# Exploring a minibinder for a Kushneria cupin

The target was the Cupin 2 conserved barrel domain-containing protein from Kushneria phyllosphaerae.

Target sequence: MTPKEKVACQRHVSRETSLMLKRWHHVPASSMNGTGRFGTKGHYGGSHNKTRVRLMHVTRLYSGEDGESHFEDLQIEVGGDAEIGKLSVRIPTTGLVFRETAADYNYGWHNAPQRQYILMLDGSVDITVGSGETRRLNTGDILLCEDTTGRGHVSRAVEGKPRRSVFVTLE

Starting binder: EYLTKEEYSRLGSKKFGEMTREELREYFSKQLDNPENQSEEIQELKKELKEADKDTKEFVDILEYVVLLMMD

Predicted complex (target, then binder):
């Protein structure tokens, strides 16, 4: 890698990456535990509000006690009485970074530098963890990336194509 | 010695503003010492990080690049 290539890449990243990390797991989707049971009461009150609740899927990537990253499926509750729109609870964030990732990105195994949402805007990415499990994130998918320790994960382009995403960083 | 706000803001987390340059070099060198990732690119980055420690602009540019690699 030449100094010129590093400088161009670094300037793009640096203007967009000022942030503080924040723990997200107090959001109600994680308490559903992947079983599909509806009834977690953390966000919109009692059973009356459950009939108006919709769910939005987020894939979570986290560090296990075994030193490996793992996937977890989370559901974000969106609710409220308005028919024209439903909301989740507010999630405090520290920053927002727009990124294009080149098709030949191949850094290898790494853990996340901070807790962050990754919103796929264009293209796709395959993410592999230590067990060999691979999940594809396509345009419109959301990853909560929290594997800040351990061996981490590997990200690879799909079909040799670049991707565009927004990183929303947390405390 | 600490990075200025303009400098550590380039790295994406305010925690990097609470670290000295020596602590930052140690932290990022440790990220590059991943035994699962020992490519020639990683070895070159380690060398560049060591050689750039005294030039703050080059030092921060290298750290930003490492952050860029780790974000995805």
């Amino acid at each position: 890698m030449t100094p010129k290539e590093k400088v161009a890449c670094q300037r793009h990243v640096s203007r967009e990456t000022s942030l503080m990390l924040k723990r997200w797991h107090h959001v109600p989707a994680s308490s559903m535990n992947g079983t599909g049971r509806f009834g977690t009461k953390g966000h919109y009150g009692g059973s009356h509000n459950k009939t108006r609740v919709r769910l939005m899927h987020v894939t979570r990537l986290y560090s296990g006690e075994d030193g490996e990253s793992h996937f977890e499926d989370l559901q974000i509750e969106v609710g409220g009485d308005a028919e024209i729109g439903k909301l989740s609870v507010r999630i405090p964030t520290t920053g927002l970074v727009f990124r294009e990732t080149a098709a030949d990105y191949n850094y290898g195994w790494h853990n996340a530098p901070q807790r962050q949402y990754i919103l796929m805007l264009d293209g796709s990415v395959d993410i592999t963890v230590g067990s060999g499990e691979t999940r594809r994130l396509n345009t419109g998918d959301i990853l909560l990336c929290e594997d800040t320790t351990g061996r981490g994960h590997v990200s690879r382009a799909v079909e040799g194509k670049p991707r565009r995403s927004v990183f929303v960083t947390l405390e | 010695e600490y990075l200025t706000k303009e400098e550590y803001s380039r790295l994406g987390s305010k925690k990097f503003g609470e670290m000295t340059r020596e602590e930052l070099r140690e932290y990022f060198s440790k990220q590059l010492d991943n035994p699962e990732n020992q490519s020639e690119e990683i070895q070159e980055l380690k060398k560049e990080l060591k050689e750039a420690d005294k030039d703050t602009k080059e030092f921060v540019d290298i750290l930003e690049y490492v952050v860029l690699l780790m974000m995805d």

All structures and binding effects here are computed estimates that await experimental confirmation.

## Asn34Thr and Ile62His

Binder loop residue Asn34 grazed the target's Trp109, His110 and Arg151, while Ile62, in helix 5, had no steady target contact. In silico, the pair lowered affinity. No reliable pose emerged to explain why, and the starting design remained the parent.

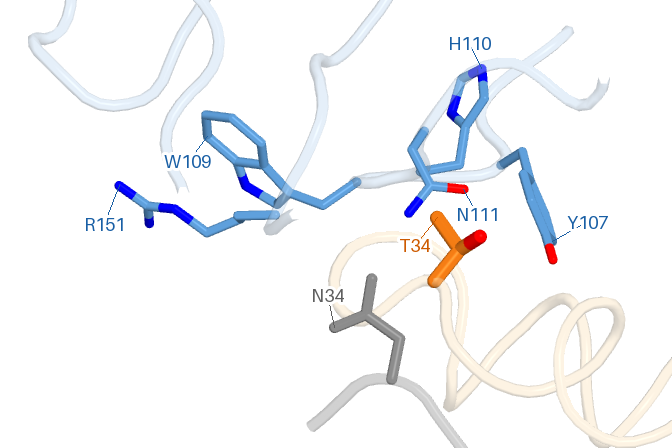
Asn34Thr overlaid on the parent's pose near Trp109, His110 and Arg151, with the old side chain gray, the new one orange and target residues blue. These views use one predicted model apiece and draw its polar contacts as dashes; only those that persist from model to model count as bonds in the text.

## Asn34His and Leu68Tyr

Position 34 changed again, together with Leu68 in helix 5, whose backbone hydrogen-bonded to target Arg99. The predicted outcome was a gain of affinity, making this the new parent.

His34 lay against the target's Trp109 and hydrogen-bonded to its Arg151 backbone. Tyr68 kept the backbone bond and added packing against target Gln10 and Arg99. The rings' broader surfaces may have outweighed a lost salt bridge between binder Asp72 and Arg99.

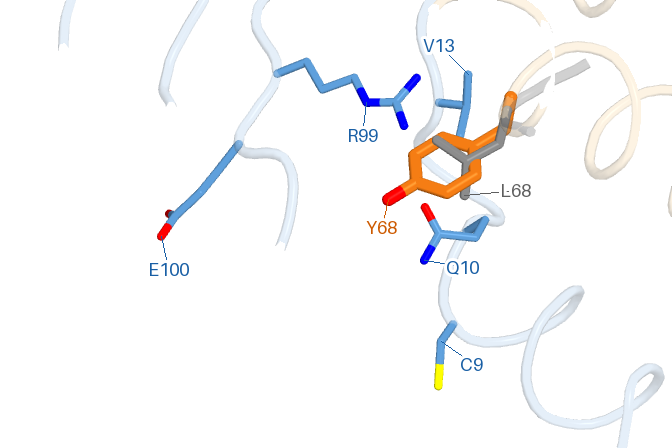
Leu68Tyr beside target Gln10 and Arg99.

## Ser9Arg and Asp72Thr

Ser9, in helix 1, brushed target Arg15. The binder's terminal Asp72 formed a salt bridge with target Arg163 and hydrogen bonds with Thr101, His153 and Ser155. The variant's modelled grip loosened.

Arg9 found no steady partner. Thr72 made several hydrogen bonds but no salt bridge, suggesting that neutral contacts could not replace the charge pair.

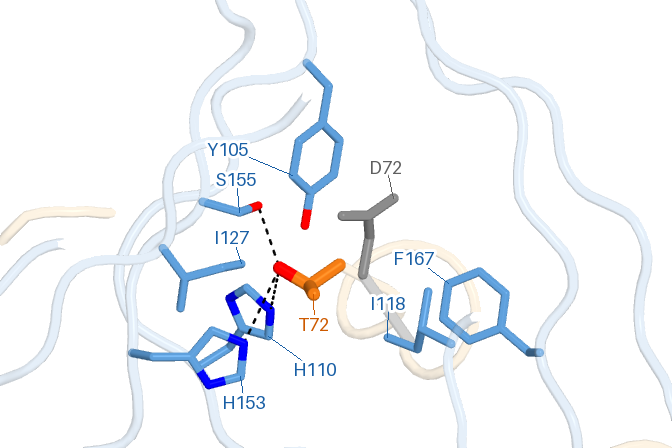
Asp72Thr among target His110, His153 and Ser155.

## Gln31His and Ile62Leu

Gln31, in helix 3, lightly touched the target's Tyr107 and Asn111, and Ile62 skimmed its Val7. In silico, affinity fell sharply. The variant had no dependable pose, and such faint original contacts did not explain the drop.

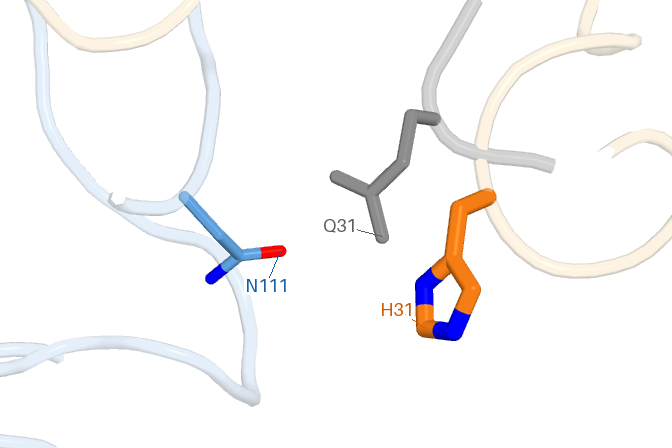
Gln31His overlaid on the parent's pose near target Asn111.

## Leu32Gln and Glu44Asp

Leu32, in helix 3, rested on target Tyr107, and Glu44, in helix 4, on target Pro3. The prediction was a large loss of affinity, with no trustworthy pose. A polar amide may cover an aromatic ring less well than leucine, though the shorter acid could also have contributed.

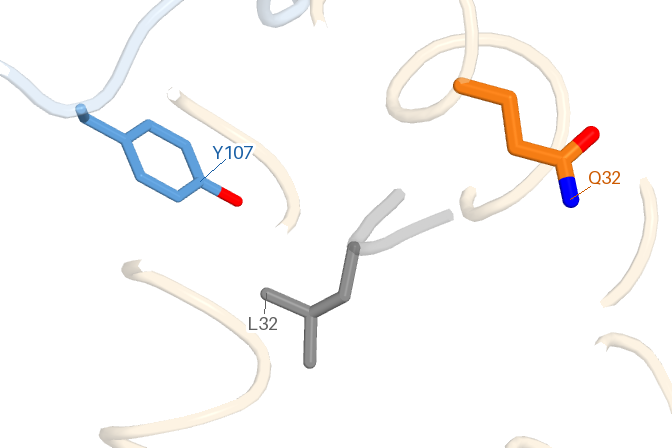
Leu32Gln overlaid on the parent's pose beside target Tyr107.

## Gly12Leu and Leu45Ala

Loop residue Gly12 hydrogen-bonded through its backbone to target Gln114, while Leu45, in helix 4, just reached Pro3. The computed hold on the target weakened.

Leu12 lost that bond and only grazed target Val97 and Thr169, and Ala45 had no steady contact. The loop may need glycine's small size or flexibility to bring its backbone close.

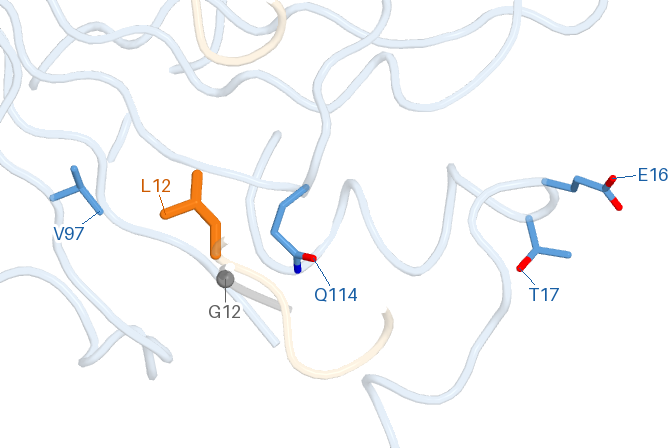
Gly12Leu near target Val97 and Gln114.

## Gln31Met and Thr56Ser

Gln31 had only its glancing contacts with target Tyr107 and Asn111, and loop residue Thr56 had no steady partner. In silico, these mutations raised affinity substantially, and the variant became the parent.

Met31 settled against target Pro113 and Thr148, whose nonpolar surfaces suit a flexible, hydrophobic side chain. Elsewhere, binder Gly12 switched its bond to target Thr169, Ser13 bonded to Gln114, and Lys14 packed against Thr94. Ser56 still made no steady contact, so methionine was the likelier contributor, though it was never tested alone.

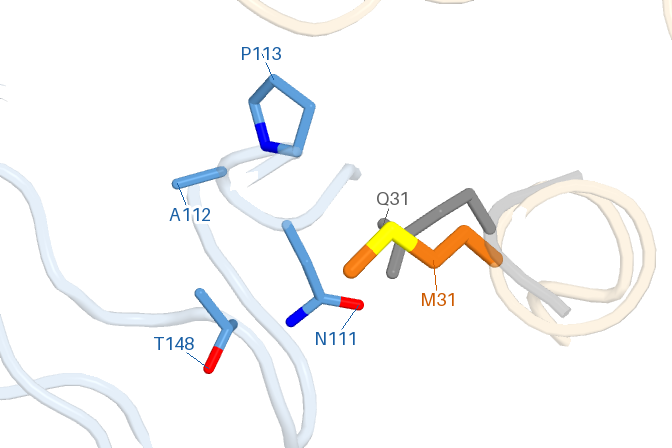
Gln31Met near target Pro113 and Thr148, with the old binder overlaid on the new pose.

## Glu36Val and Asp61Glu

Loop residue Glu36 packed against the target's Trp109 and Arg151, forming a salt bridge with the latter. Asp61, in helix 5, paired with target Arg15. The predicted outcome was a steep loss of affinity, and no convincing pose was found. Valine cannot form a salt bridge, a plausible cause, but lengthening the acid at position 61 might also have disturbed its pairing.

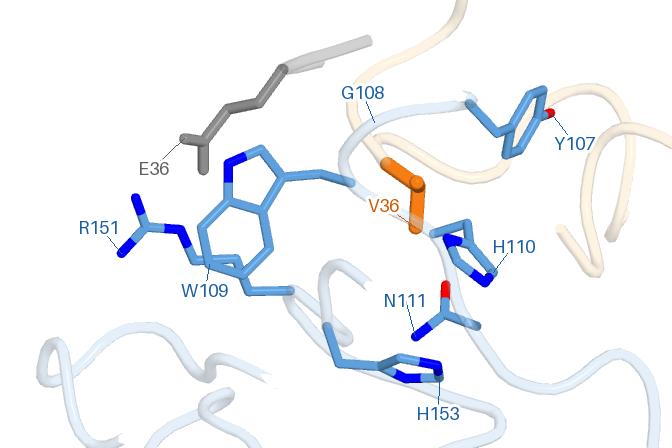
Glu36Val overlaid on the parent's pose near target Trp109 and Arg151.

## Lys15Asp and Met31Gln

Lys15, in helix 2, lay against target Glu171, and Met31 covered Pro113 and Thr148. The variant's predicted grip slackened greatly.

The binder shifted, Asp15 met target Lys22, and Gln31 merely brushed Tyr107. The contacts recently gained by binder residues 12 to 14 disappeared. Losing methionine's packing and placing an acid near Glu171 could both have mattered.

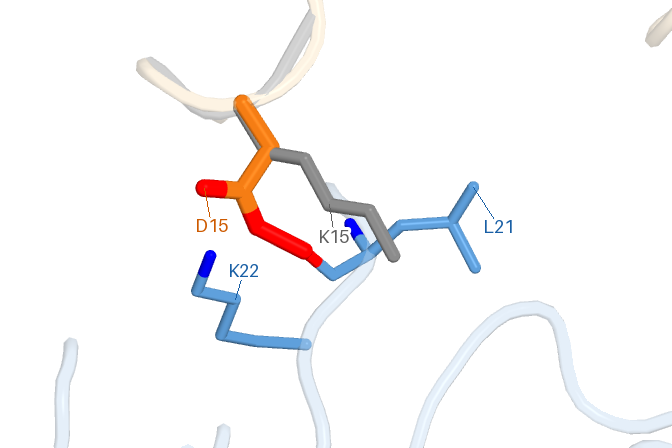
Lys15Asp near target Leu21 and Lys22, with the old binder overlaid on the new pose.

## Ser13Asp and Phe16Tyr

Loop residue Ser13 hydrogen-bonded to target Thr94 and Gln114 and touched Thr169. Phe16, in helix 2, leaned on Gln114. In silico, the pair reduced affinity.

The pose moved, leaving both new residues only grazing Gln114 and breaking binder Gly12's bond to Thr169. Serine's small hydroxyl can donate and accept hydrogen bonds, which may suit this spot better than a charged acceptor. Tyrosine's share was unclear.

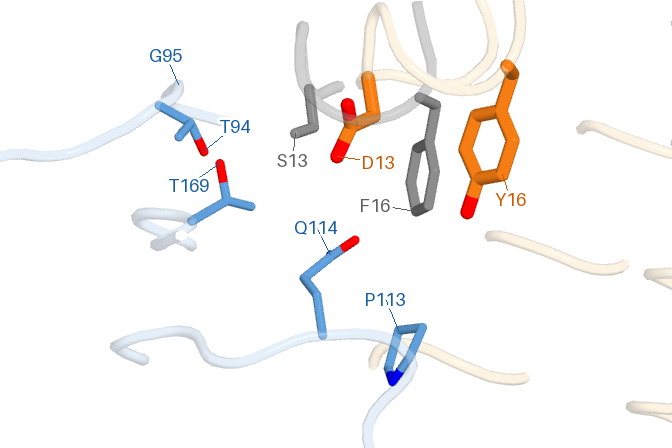
Ser13Asp and Phe16Tyr near target Thr94, Gln114 and Thr169.

## Lys14Arg and His34Asn

Lys14, in helix 2, packed against target Thr94 and shared a backbone hydrogen bond with it. His34 lay on the target's Trp109 and Arg151 and bonded to the latter's backbone. The prediction was a gain of affinity, and this variant became the parent.

Arg14 kept lysine's contacts, adding a hydrogen bond to the target's Thr93 backbone and a salt bridge with Glu171. Its broad guanidinium group can engage several partners at once, which probably helped. Asn34 gave up the packing but retained the backbone bond.

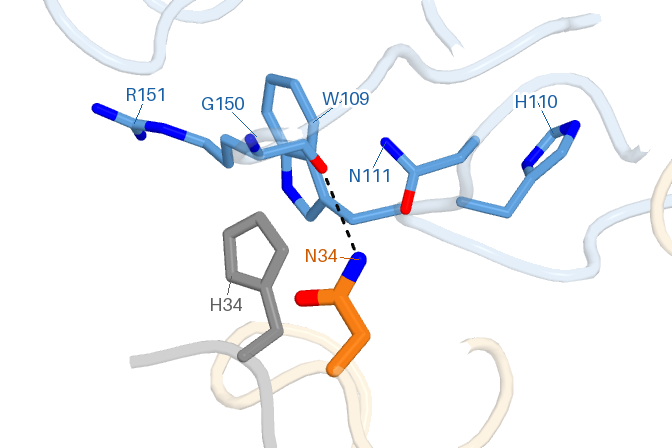
His34Asn beside target Trp109 and Arg151.

## Glu7Gln and Arg14Lys

Glu7, in helix 1, had no steady target contact, whereas Arg14 engaged target Thr93, Thr94 and Glu171. The modelled grip loosened.

The pose shifted and Lys14 held only Thr94, while Gln7 remained unengaged. This supported the inference that arginine's shape mattered beyond its positive charge.

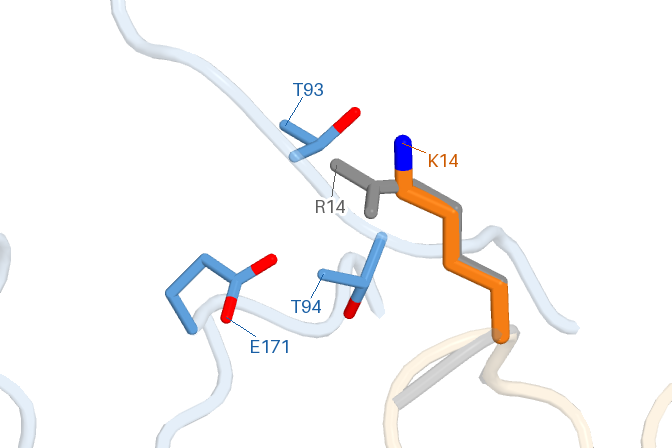
Arg14Lys near target Thr93, Thr94 and Glu171.

## Phe16Ser and Glu44Asp

Phe16 rested against target Gln114, while Glu44 by now had no steady partner. In silico, affinity dropped steeply.

Neither new residue made a lasting contact. The binder moved, and its Ser13 and Arg14 lost their hydrogen bonds to target Thr94. The phenyl ring may have braced this segment, although Glu44Asp had also appeared in an earlier large predicted loss.

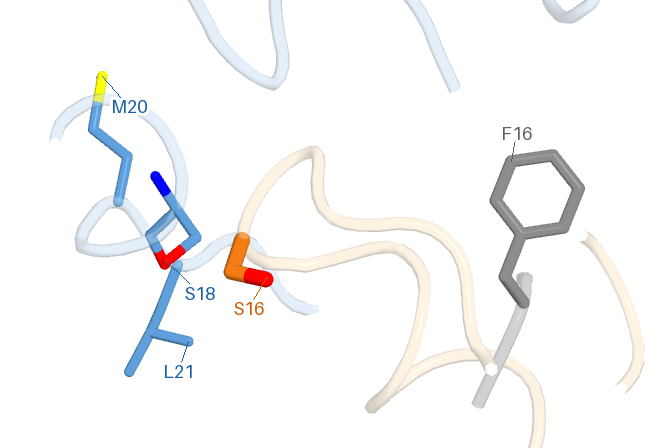
Phe16Ser near target Ser18, Met20 and Leu21, with the old binder overlaid on the new pose.

## Ser13Leu and Arg14Gln

Ser13 bonded to target Thr94 and Gln114, and Arg14 held Thr93, Thr94 and Glu171. The predicted outcome was a major loss of affinity.

In the shifted pose, both replacements barely reached the target, and binder Gly12, Lys15 and Phe16 lost contacts too. Removing a hydroxyl and a positive charge together probably undid this polar network.

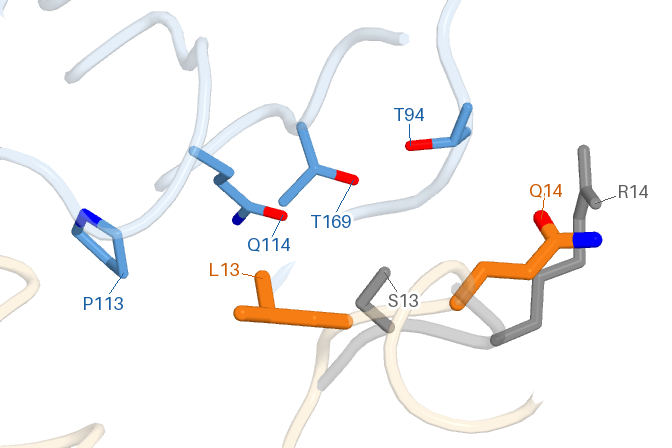
Ser13Leu and Arg14Gln near target Thr94, Gln114 and Thr169, with the old binder overlaid on the new pose.

## Gly12Ala and Asp72Ser

Gly12's backbone bonded to target Thr169. Asp72 paired with target Arg163, packed against Tyr105, and bonded to Thr101, His110, His153 and Ser155. The variant's computed hold weakened markedly.

The binder shifted, with Ala12 touching target Val97 and Ser72 keeping only Tyr105. Both mutations echoed earlier ones, enlarging the glycine and removing the terminal side chain's charge, so either could have been responsible.

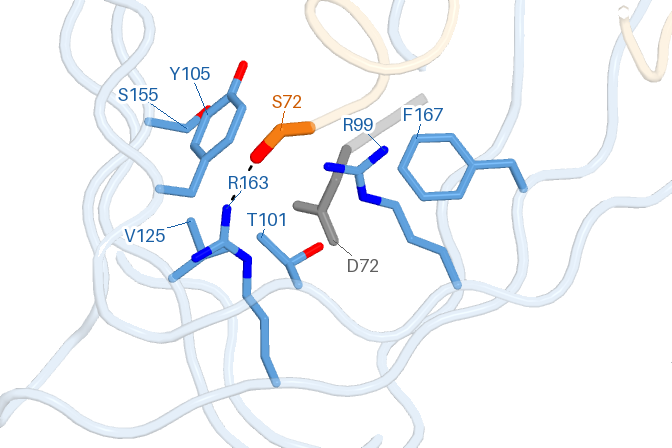
Asp72Ser among target Thr101, Tyr105, Ser155 and Arg163.

## The final design

The best design was the Lys14Arg and His34Asn variant. It differed from the start by Lys14Arg, Gln31Met, Thr56Ser and Leu68Tyr, with position 34 back to asparagine. Its predicted binding was far stronger, and its interface was modelled with confidence.

Final binder: EYLTKEEYSRLGSRKFGEMTREELREYFSKMLDNPENQSEEIQELKKELKEADKDSKEFVDILEYVVYLMMD

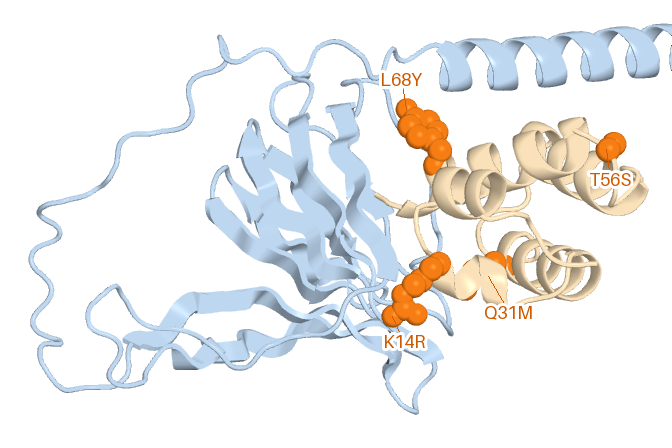
The final complex, with the target pale blue, the binder pale orange and side chains that differ from the start as orange spheres.

## What this target wants

The predictions favor three binder regions, though paired mutations leave individual contributions uncertain.

At positions 12 to 16, they favor glycine against target Thr169, a small hydroxyl at 13 for Thr94 and Gln114, and arginine at 14 for Thr93 and Glu171. Lys15 and Phe16 add packing alongside.

In the middle, they favor methionine at 31 on target Pro113 and Thr148, and retaining Leu32. Position 34 suits a hydrogen-bond donor, asparagine or histidine, for the target's Arg151 backbone, with Glu36 against Trp109 and Arg151.

At the C-terminus, they favor tyrosine at 68 against target Arg99 and aspartate at 72 for Arg163 and its polar neighbours. The unmutated Leu69, Met70 and Met71 supply hydrophobic packing on target Tyr107, Pro113, Val97 and Phe167.

The predictions argue against enlarging Gly12, replacing Ser13 or Arg14, making position 15 acidic, putting polar side chains at 16, 31 or 32, and removing the acids at 36 and 72.